Designing an antibody Fv against ABC-three component system middle component 6

The target is ABC-three component system middle component 6, from Bacillales.

Target sequence: MILPQKHITLSESLFGFGGYILELLSEPKSIDMLWEEFSYSMEKGEYPFGHSFDNLVLVIDYLYIIDAIKIDRGRIFIK

Starting heavy chain (HC) and light chain (LC), each numbered sequentially: VH: EVKLVESGGGLVAPGGSLKLSCAASGFTFSKSSMSWVRQTPEKRLEWVAYISYDGSQIYYPDTVKGRFTISRDNAKNTLYLQMSSLKSEDTAIYYCIRITSSNDYWGQGTTLTVSS VL: DVLMTQTPLSLPVSLGDQASISCRSSQTLLDLSGVYVLEWYLQKPGQSPKLLIYRASNRASGVPDRFSGSGSGTDFTLKISRVEAEDLGVYYCFQNRRNNRTFGGGTKLEIK

The two are predicted to dock like this:
Amino acid sequence: MILPQKHITLSESLFGFGGYILELLSEPKSIDMLWEEFSYSMEKGEYPFGHSFDNLVLVIDYLYIIDAIKIDRGRIFIK
Amino acid sequence: EVKLVESGGGLVAPGGSLKLSCAASGFTFSKSSMSWVRQTPEKRLEWVAYISYDGSQIYYPDTVKGRFTISRDNAKNTLYLQMSSLKSEDTAIYYCIRITSSNDYWGQGTTLTVSS
Amino acid sequence: DVLMTQTPLSLPVSLGDQASISCRSSQTLLDLSGVYVLEWYLQKPGQSPKLLIYRASNRASGVPDRFSGSGSGTDFTLKISRVEAEDLGVYYCFQNRRNNRTFGGGTKLEIK
């Protein structure tokens, strides 16, 4: 059993970030739209931890692999 | 509906202390980052405090840093602002604010007057 | 701190006129994604401020299309294409970053 990281919050984790991205996908969006919305949310403090665009790509790839989203003509949909 | 109701304002002498409360309802308080903004008698708007939804990040402008403390009780859906070493320039209407990704929600405000 | 300078301080108009309000920041308001962290608010007498425009140019829900926001870098403009009586009040621009938030001084839109 791996000991928990004492100072890592849900918003710092990729699991927390993935959950937030799913909430943004209440309507289908491109990855660029998600990035703009997340970046604005982070800057105004609605989402309290910053993630890179690379982390967004990783999260989208993961959500696709686990069949939580689909991608059609550049738009991302919740399944 | 989103509802933010501030309370605890009043008249305080210079150097005094006061604690404001903001009762929140109509949304998941524990998932919302919050802020306090004040409006002076001259109608200027000034940000005074921010707290993240989990309390892990807190920010103040230099004008109130060291004198004001923002806090939250997620079990009671309540935001607080503890103010100390109050000055006449702290006289204002204090608004509780729910931060969202697009449209921030503002309460109706509570008035603090600092006067001898 | 990011200083926000708003002009004019008072803007008298006739109903039906176009109105234009200017906001200038001391630093670029561009975020990492290439959008501007700039908002516009209207405060009517006796009310708290209400959001009109976010990300410099996006209308908030329920805001009529006669309101438009534009600008880049450090210079931003709010335009009202045809002023109506319900548009009267004080307009504020606002740069809304989590650790540094500053408002413009306000512009009172009033009838001539």

Every structure and binding outcome here comes from prediction, and none has been measured.

The first design makes the replacement LC N96→V in CDR-L3, and predicted binding is stronger. The asparagine lies against target K44, while valine reaches both K44 and Y40. A small nonpolar side chain probably suits the aromatic ring and the hydrocarbon stem of the lysine. HC S101 also comes to touch target S41. V96 is carried forward.

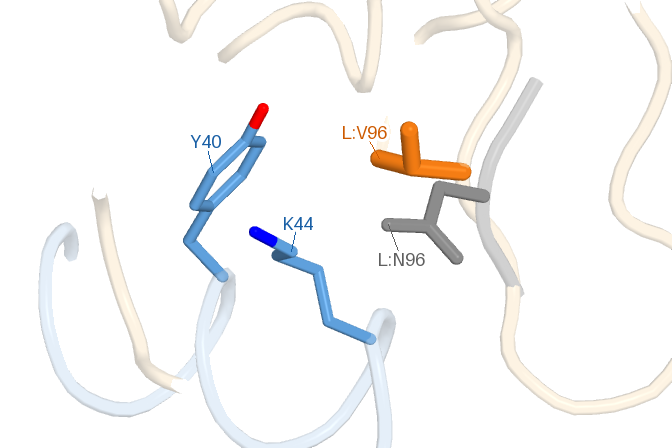
LC N96→V beside target Y40 and K44, with the old side chain gray, the new one orange and target residues blue. Each close-up shows one of several predicted models, with close polar atoms joined by dashes; the discussion ignores those that don't recur across predictions.

With LC L38→A in CDR-L1, predicted affinity is about the same as for the best design so far. Both side chains only graze target Y40, so there is little direct contact to lose. Elsewhere LC E39 settles against target K44, while a few contacts go, including the salt bridge from LC R97 to target E43. The replacement is not kept.

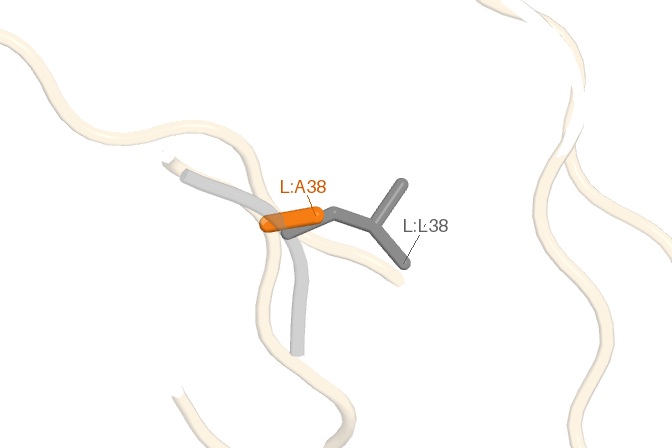
LC L38→A, with no target residue near enough to be drawn.

The next design, HC T100→K/LC D31→E, is more likely to bind, by the model. In CDR-H3, K100 retains the backbone hydrogen bond to target K44 and adds a salt bridge with E46, and neighboring HC S101 gains a backbone hydrogen bond to K44. In CDR-L1, E31 rests on target E43 as the aspartate did, but now brings like charges close, and the LC R97 salt bridge to E43 is lost. The new charge pair at K100 is the more plausible benefit, although neither replacement is tried alone. Both are carried forward.

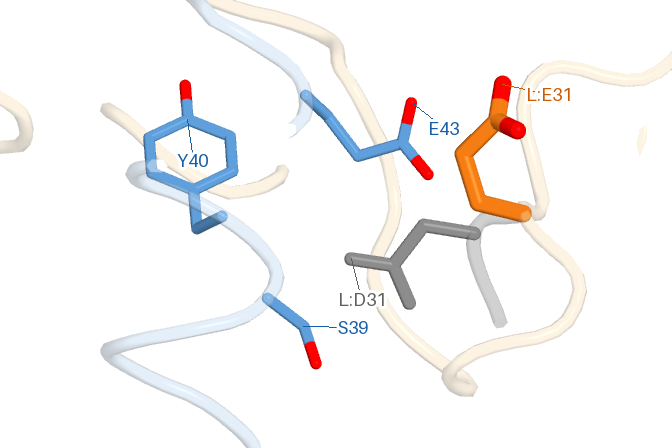
LC D31→E with target S39, Y40 and E43.

LC Y36→L in CDR-L1 leaves the modelled interaction essentially unchanged. Tyrosine and leucine each make only glancing contact with target Y40, which suggests that the ring contributes little here. The best design so far stays as it is.

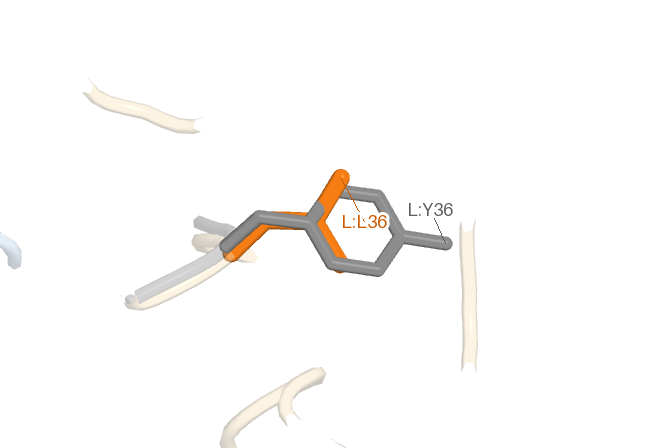
LC Y36→L, with no target residue in drawing range.

For HC D104→R/LC R98→L, predicted binding is far weaker, and the model cannot place the antibody reliably. HC D104 in CDR-H3 had formed a salt bridge with target K44, and arginine would set a positive charge against that lysine. LC R98 in CDR-L3 had lain along target M42, G45 and P48, hydrogen bonding to the backbone of M42, E43 and P48. Either change could matter, and this design cannot separate them. The pair is dropped.

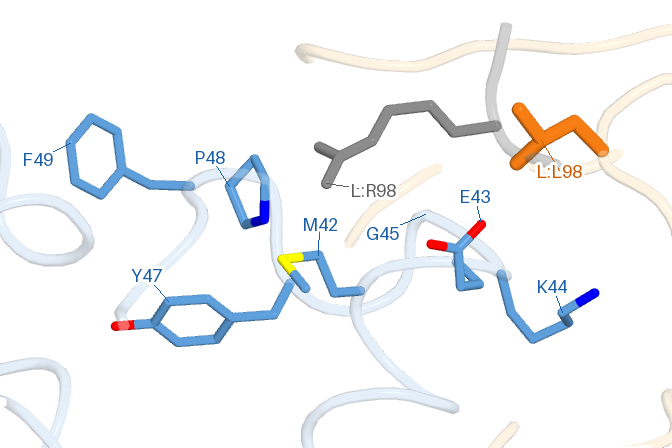
LC R98→L with target M42, E43, K44, G45, Y47, P48 and F49.

Predicted affinity decreases sharply with LC E39→H, which yields no dependable complex. This CDR-L1 glutamate sits against target Y40, hydrogen bonds to it and forms a salt bridge with K44. Histidine is differently shaped and lacks the negative charge, so it probably cannot serve both partners. E39 stays.

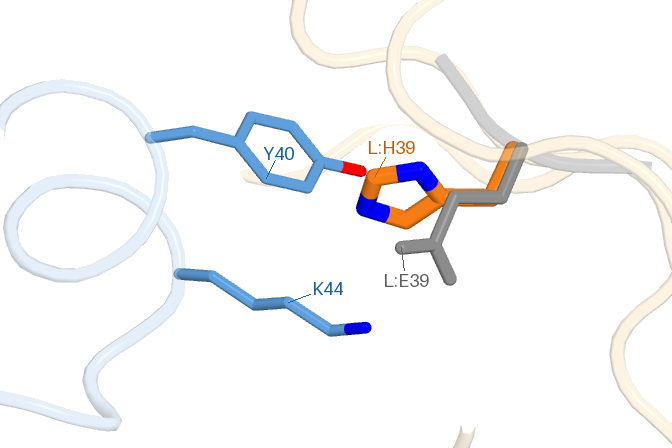
LC E39→H, overlaid on the earlier design's pose, with target Y40 and K44.

At the same position, LC E39→K is also predicted to bind far worse, again with no trustworthy placement. Lysine would turn the attraction to target K44 into repulsion. Since the largely neutral histidine fares badly too, losing the carboxylate is the simplest explanation for both results. The glutamate is retained.

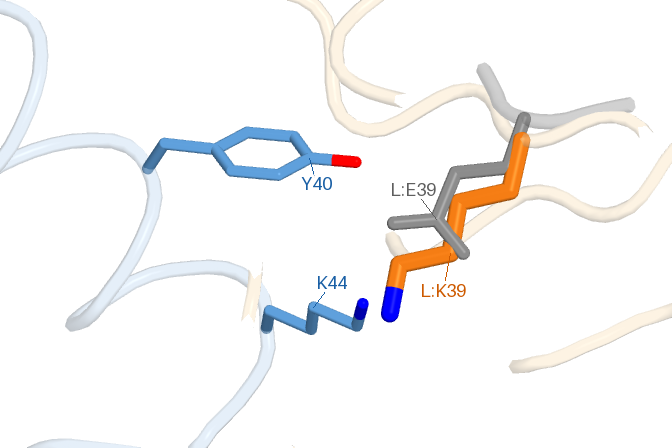
LC E39→K, superimposed on the earlier design's pose, with target Y40 and K44.

HC D54→S/LC S33→D makes little difference to predicted binding. In CDR-H2, D54 only brushes target T9 and S11, and serine has no consistent partner. In CDR-L1, D33 fits more closely than serine against target W35, S39 and E43, but puts its negative charge near E43, while LC V37 loses contact with Y40. Gains and costs may cancel, and neither replacement is adopted.

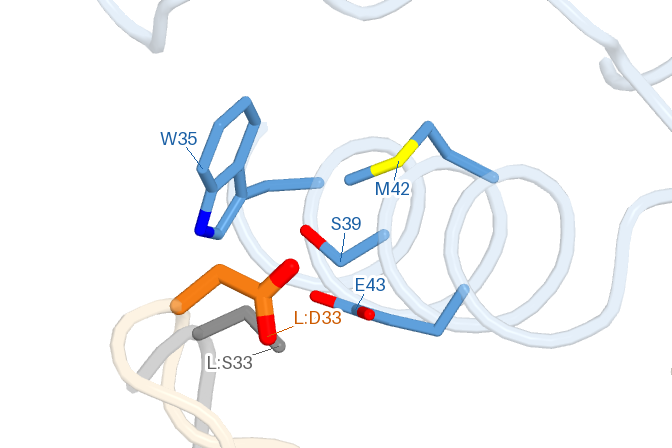
LC S33→D with target W35, S39, M42 and E43.

The modelled interaction gets weaker with LC V37→L/LC R55→F. Position 37 in CDR-L1 still touches target Y40 and E43, and position 55 in CDR-L2 still touches E36 and Y40, so their contacts do not readily explain the result. Phenylalanine does remove a positive charge near acidic E36. Farther off, LC R101 loses its hydrogen bond to the target K44 backbone, while HC S33 gains contact with E46. The cost cannot be assigned to one replacement, and both are set aside.

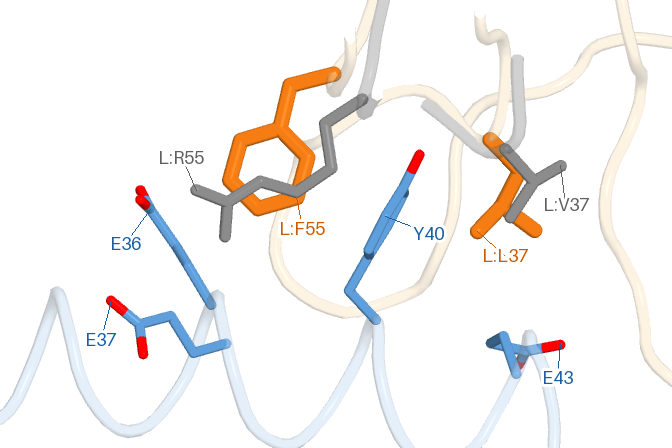
LC V37→L and LC R55→F with target E36, E37, Y40 and E43.

After HC K100→R, the design is about as likely to bind as before, by the model. Arginine preserves the salt bridge with target E46 and the backbone hydrogen bond to K44, so either positive side chain seems to serve. HC S101 loses its bond to K44 and LC V37 its contact with Y40, with no evident net cost. K100 remains.

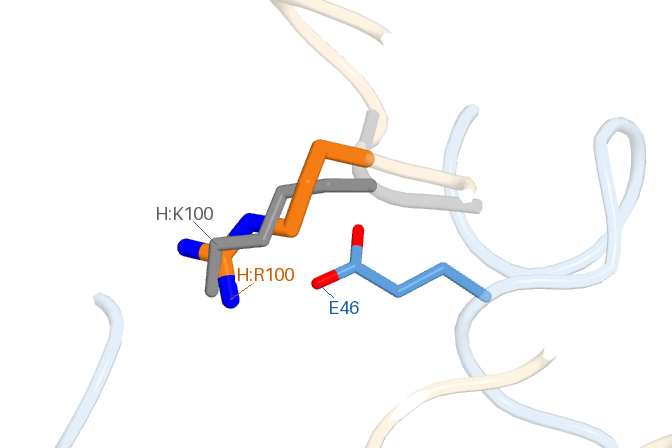
HC K100→R with target E46.

Combining HC Q57→W/LC R101→Q makes predicted binding much weaker and leaves the antibody's position uncertain. HC Q57 in CDR-H2 had rested on target P48 and hydrogen bonded to its backbone, and LC R101 in CDR-L3 had bonded to the backbone of K44. Bulky tryptophan may not fit, and the shorter glutamine may not reach, but their effects cannot be told apart. Neither is kept.

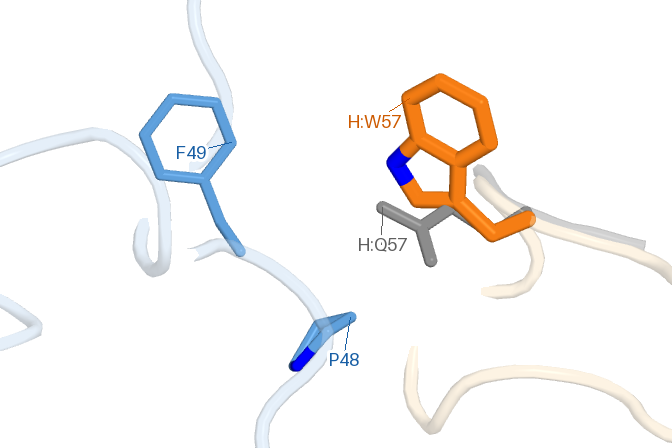
HC Q57→W, laid over the earlier design's pose, with target P48 and F49.

The design with HC S33→L/LC L38→M is predicted to bind worse. In CDR-H1, serine hydrogen bonds to the backbone of target G45 and E46, whereas leucine merely presses against them, and HC I99 loses contact with E46. LC M38 stays as marginal to Y40 as the leucine was, though LC S33 gains contact and a backbone hydrogen bond with target W35. Covering a polar backbone with a nonpolar side chain is the likelier cost, but it is not isolated. The pair is discarded.

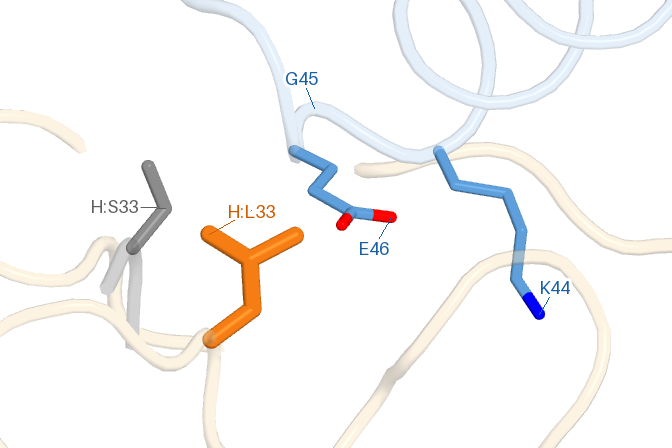
HC S33→L with target K44, G45 and E46.

LC E31→V/LC E39→V brings a large decrease in predicted affinity, with no reliable complex. V31 would remove the like-charge pairing with target E43, but V39 can form neither the hydrogen bond to Y40 nor the salt bridge with K44. The earlier single replacements at LC 39 make that position the main suspect. Both glutamates stay.

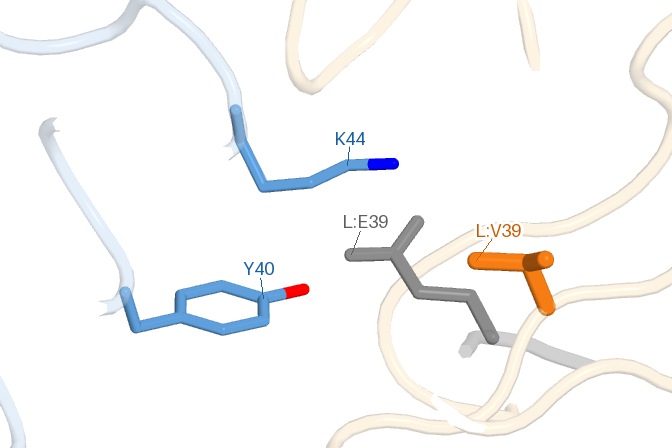
LC E39→V with target Y40 and K44.

With HC D104→N, predicted binding holds about level. The salt bridge with target K44 becomes a hydrogen bond, while HC K100 moves closer against E46 and LC S33 touches W35. A neutral polar partner for K44 apparently suffices here. With no clear gain, D104 is retained.

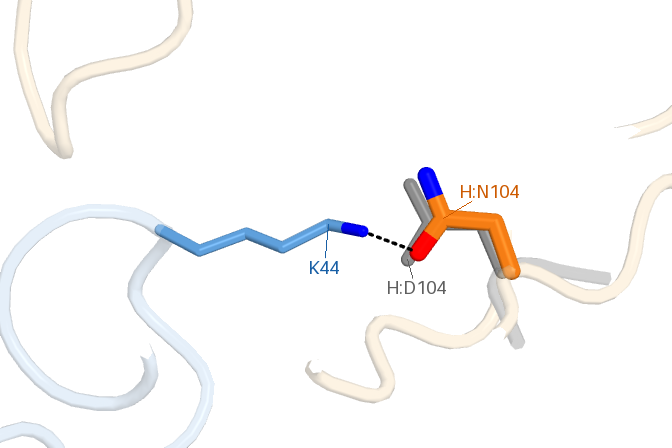
HC D104→N with target K44.

For LC L38→A/LC R98→L, the modelled interaction gets much stronger. A38 still only grazes target Y40. L98 gives up the arginine's hydrogen bonds to M42 and P48 and its contact with M42 and G45, but keeps the backbone-to-backbone bond with E43 and still lies against P48. HC Y53 now reaches target F49, LC S33 touches and hydrogen bonds to W35, and HC S101 loses its bond to K44.

Leucine may suit the nonpolar proline and let the antibody settle better. LC L38→A alone made little difference in an earlier background, which points toward L98 or the combination without proving either. The result also suggests that HC D104→R caused the earlier loss when paired with LC R98→L. Both new replacements are carried forward.

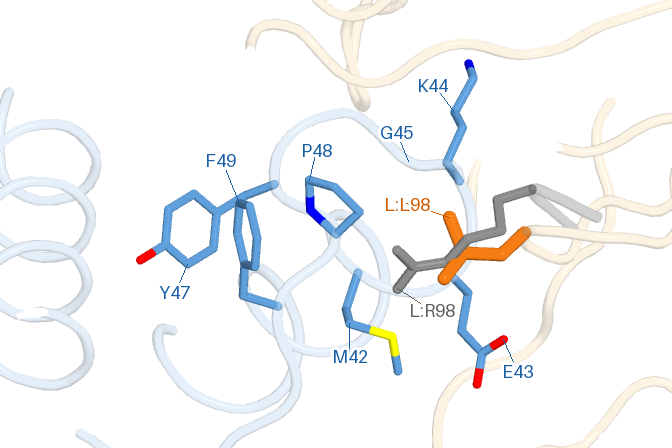
LC R98→L with target M42, E43, K44, G45, Y47, P48 and F49.

This last design is the best overall, with a confidently modelled interface and far stronger predicted binding than the start. It carries HC T100→K/LC D31→E/LC L38→A/LC N96→V/LC R98→L.

Final sequences: VH: EVKLVESGGGLVAPGGSLKLSCAASGFTFSKSSMSWVRQTPEKRLEWVAYISYDGSQIYYPDTVKGRFTISRDNAKNTLYLQMSSLKSEDTAIYYCIRIKSSNDYWGQGTTLTVSS VL: DVLMTQTPLSLPVSLGDQASISCRSSQTLLELSGVYVAEWYLQKPGQSPKLLIYRASNRASGVPDRFSGSGSGTDFTLKISRVEAEDLGVYYCFQVRLNNRTFGGGTKLEIK

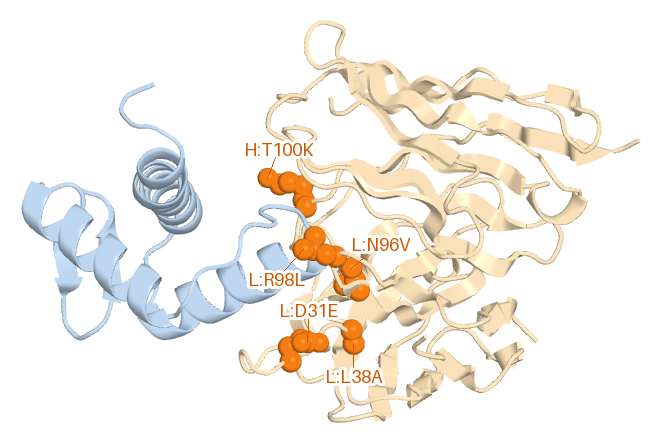
The whole final complex, with the target pale blue, the antibody pale orange and side chains that differ from the start as orange spheres.

The predictions favor a binder centered on target Y40 and K44, near the end of a helix, and on the loop that follows. Y40 and K44 want glutamate at LC 39, a small nonpolar side chain at LC 96, and an acidic or neutral polar partner at HC 104. Target E46 suits lysine or arginine at HC 100. The backbone from K44 to P48 appears to want hydrogen bond donors, supplied by LC R101 and HC S33, Y50 and Q57, while P48 and F49 suit contact with LC L98 and HC Y53.

The predictions argue most clearly against replacing LC E39 or pointing a positive charge at target K44. Less certainly, they disfavor bulky side chains in place of the loop's hydrogen bond donors, and the enlargement of LC V37 together with the loss of LC R55 near target E36. Peripheral positions such as LC 36 and HC 54 offer little with the replacements tried.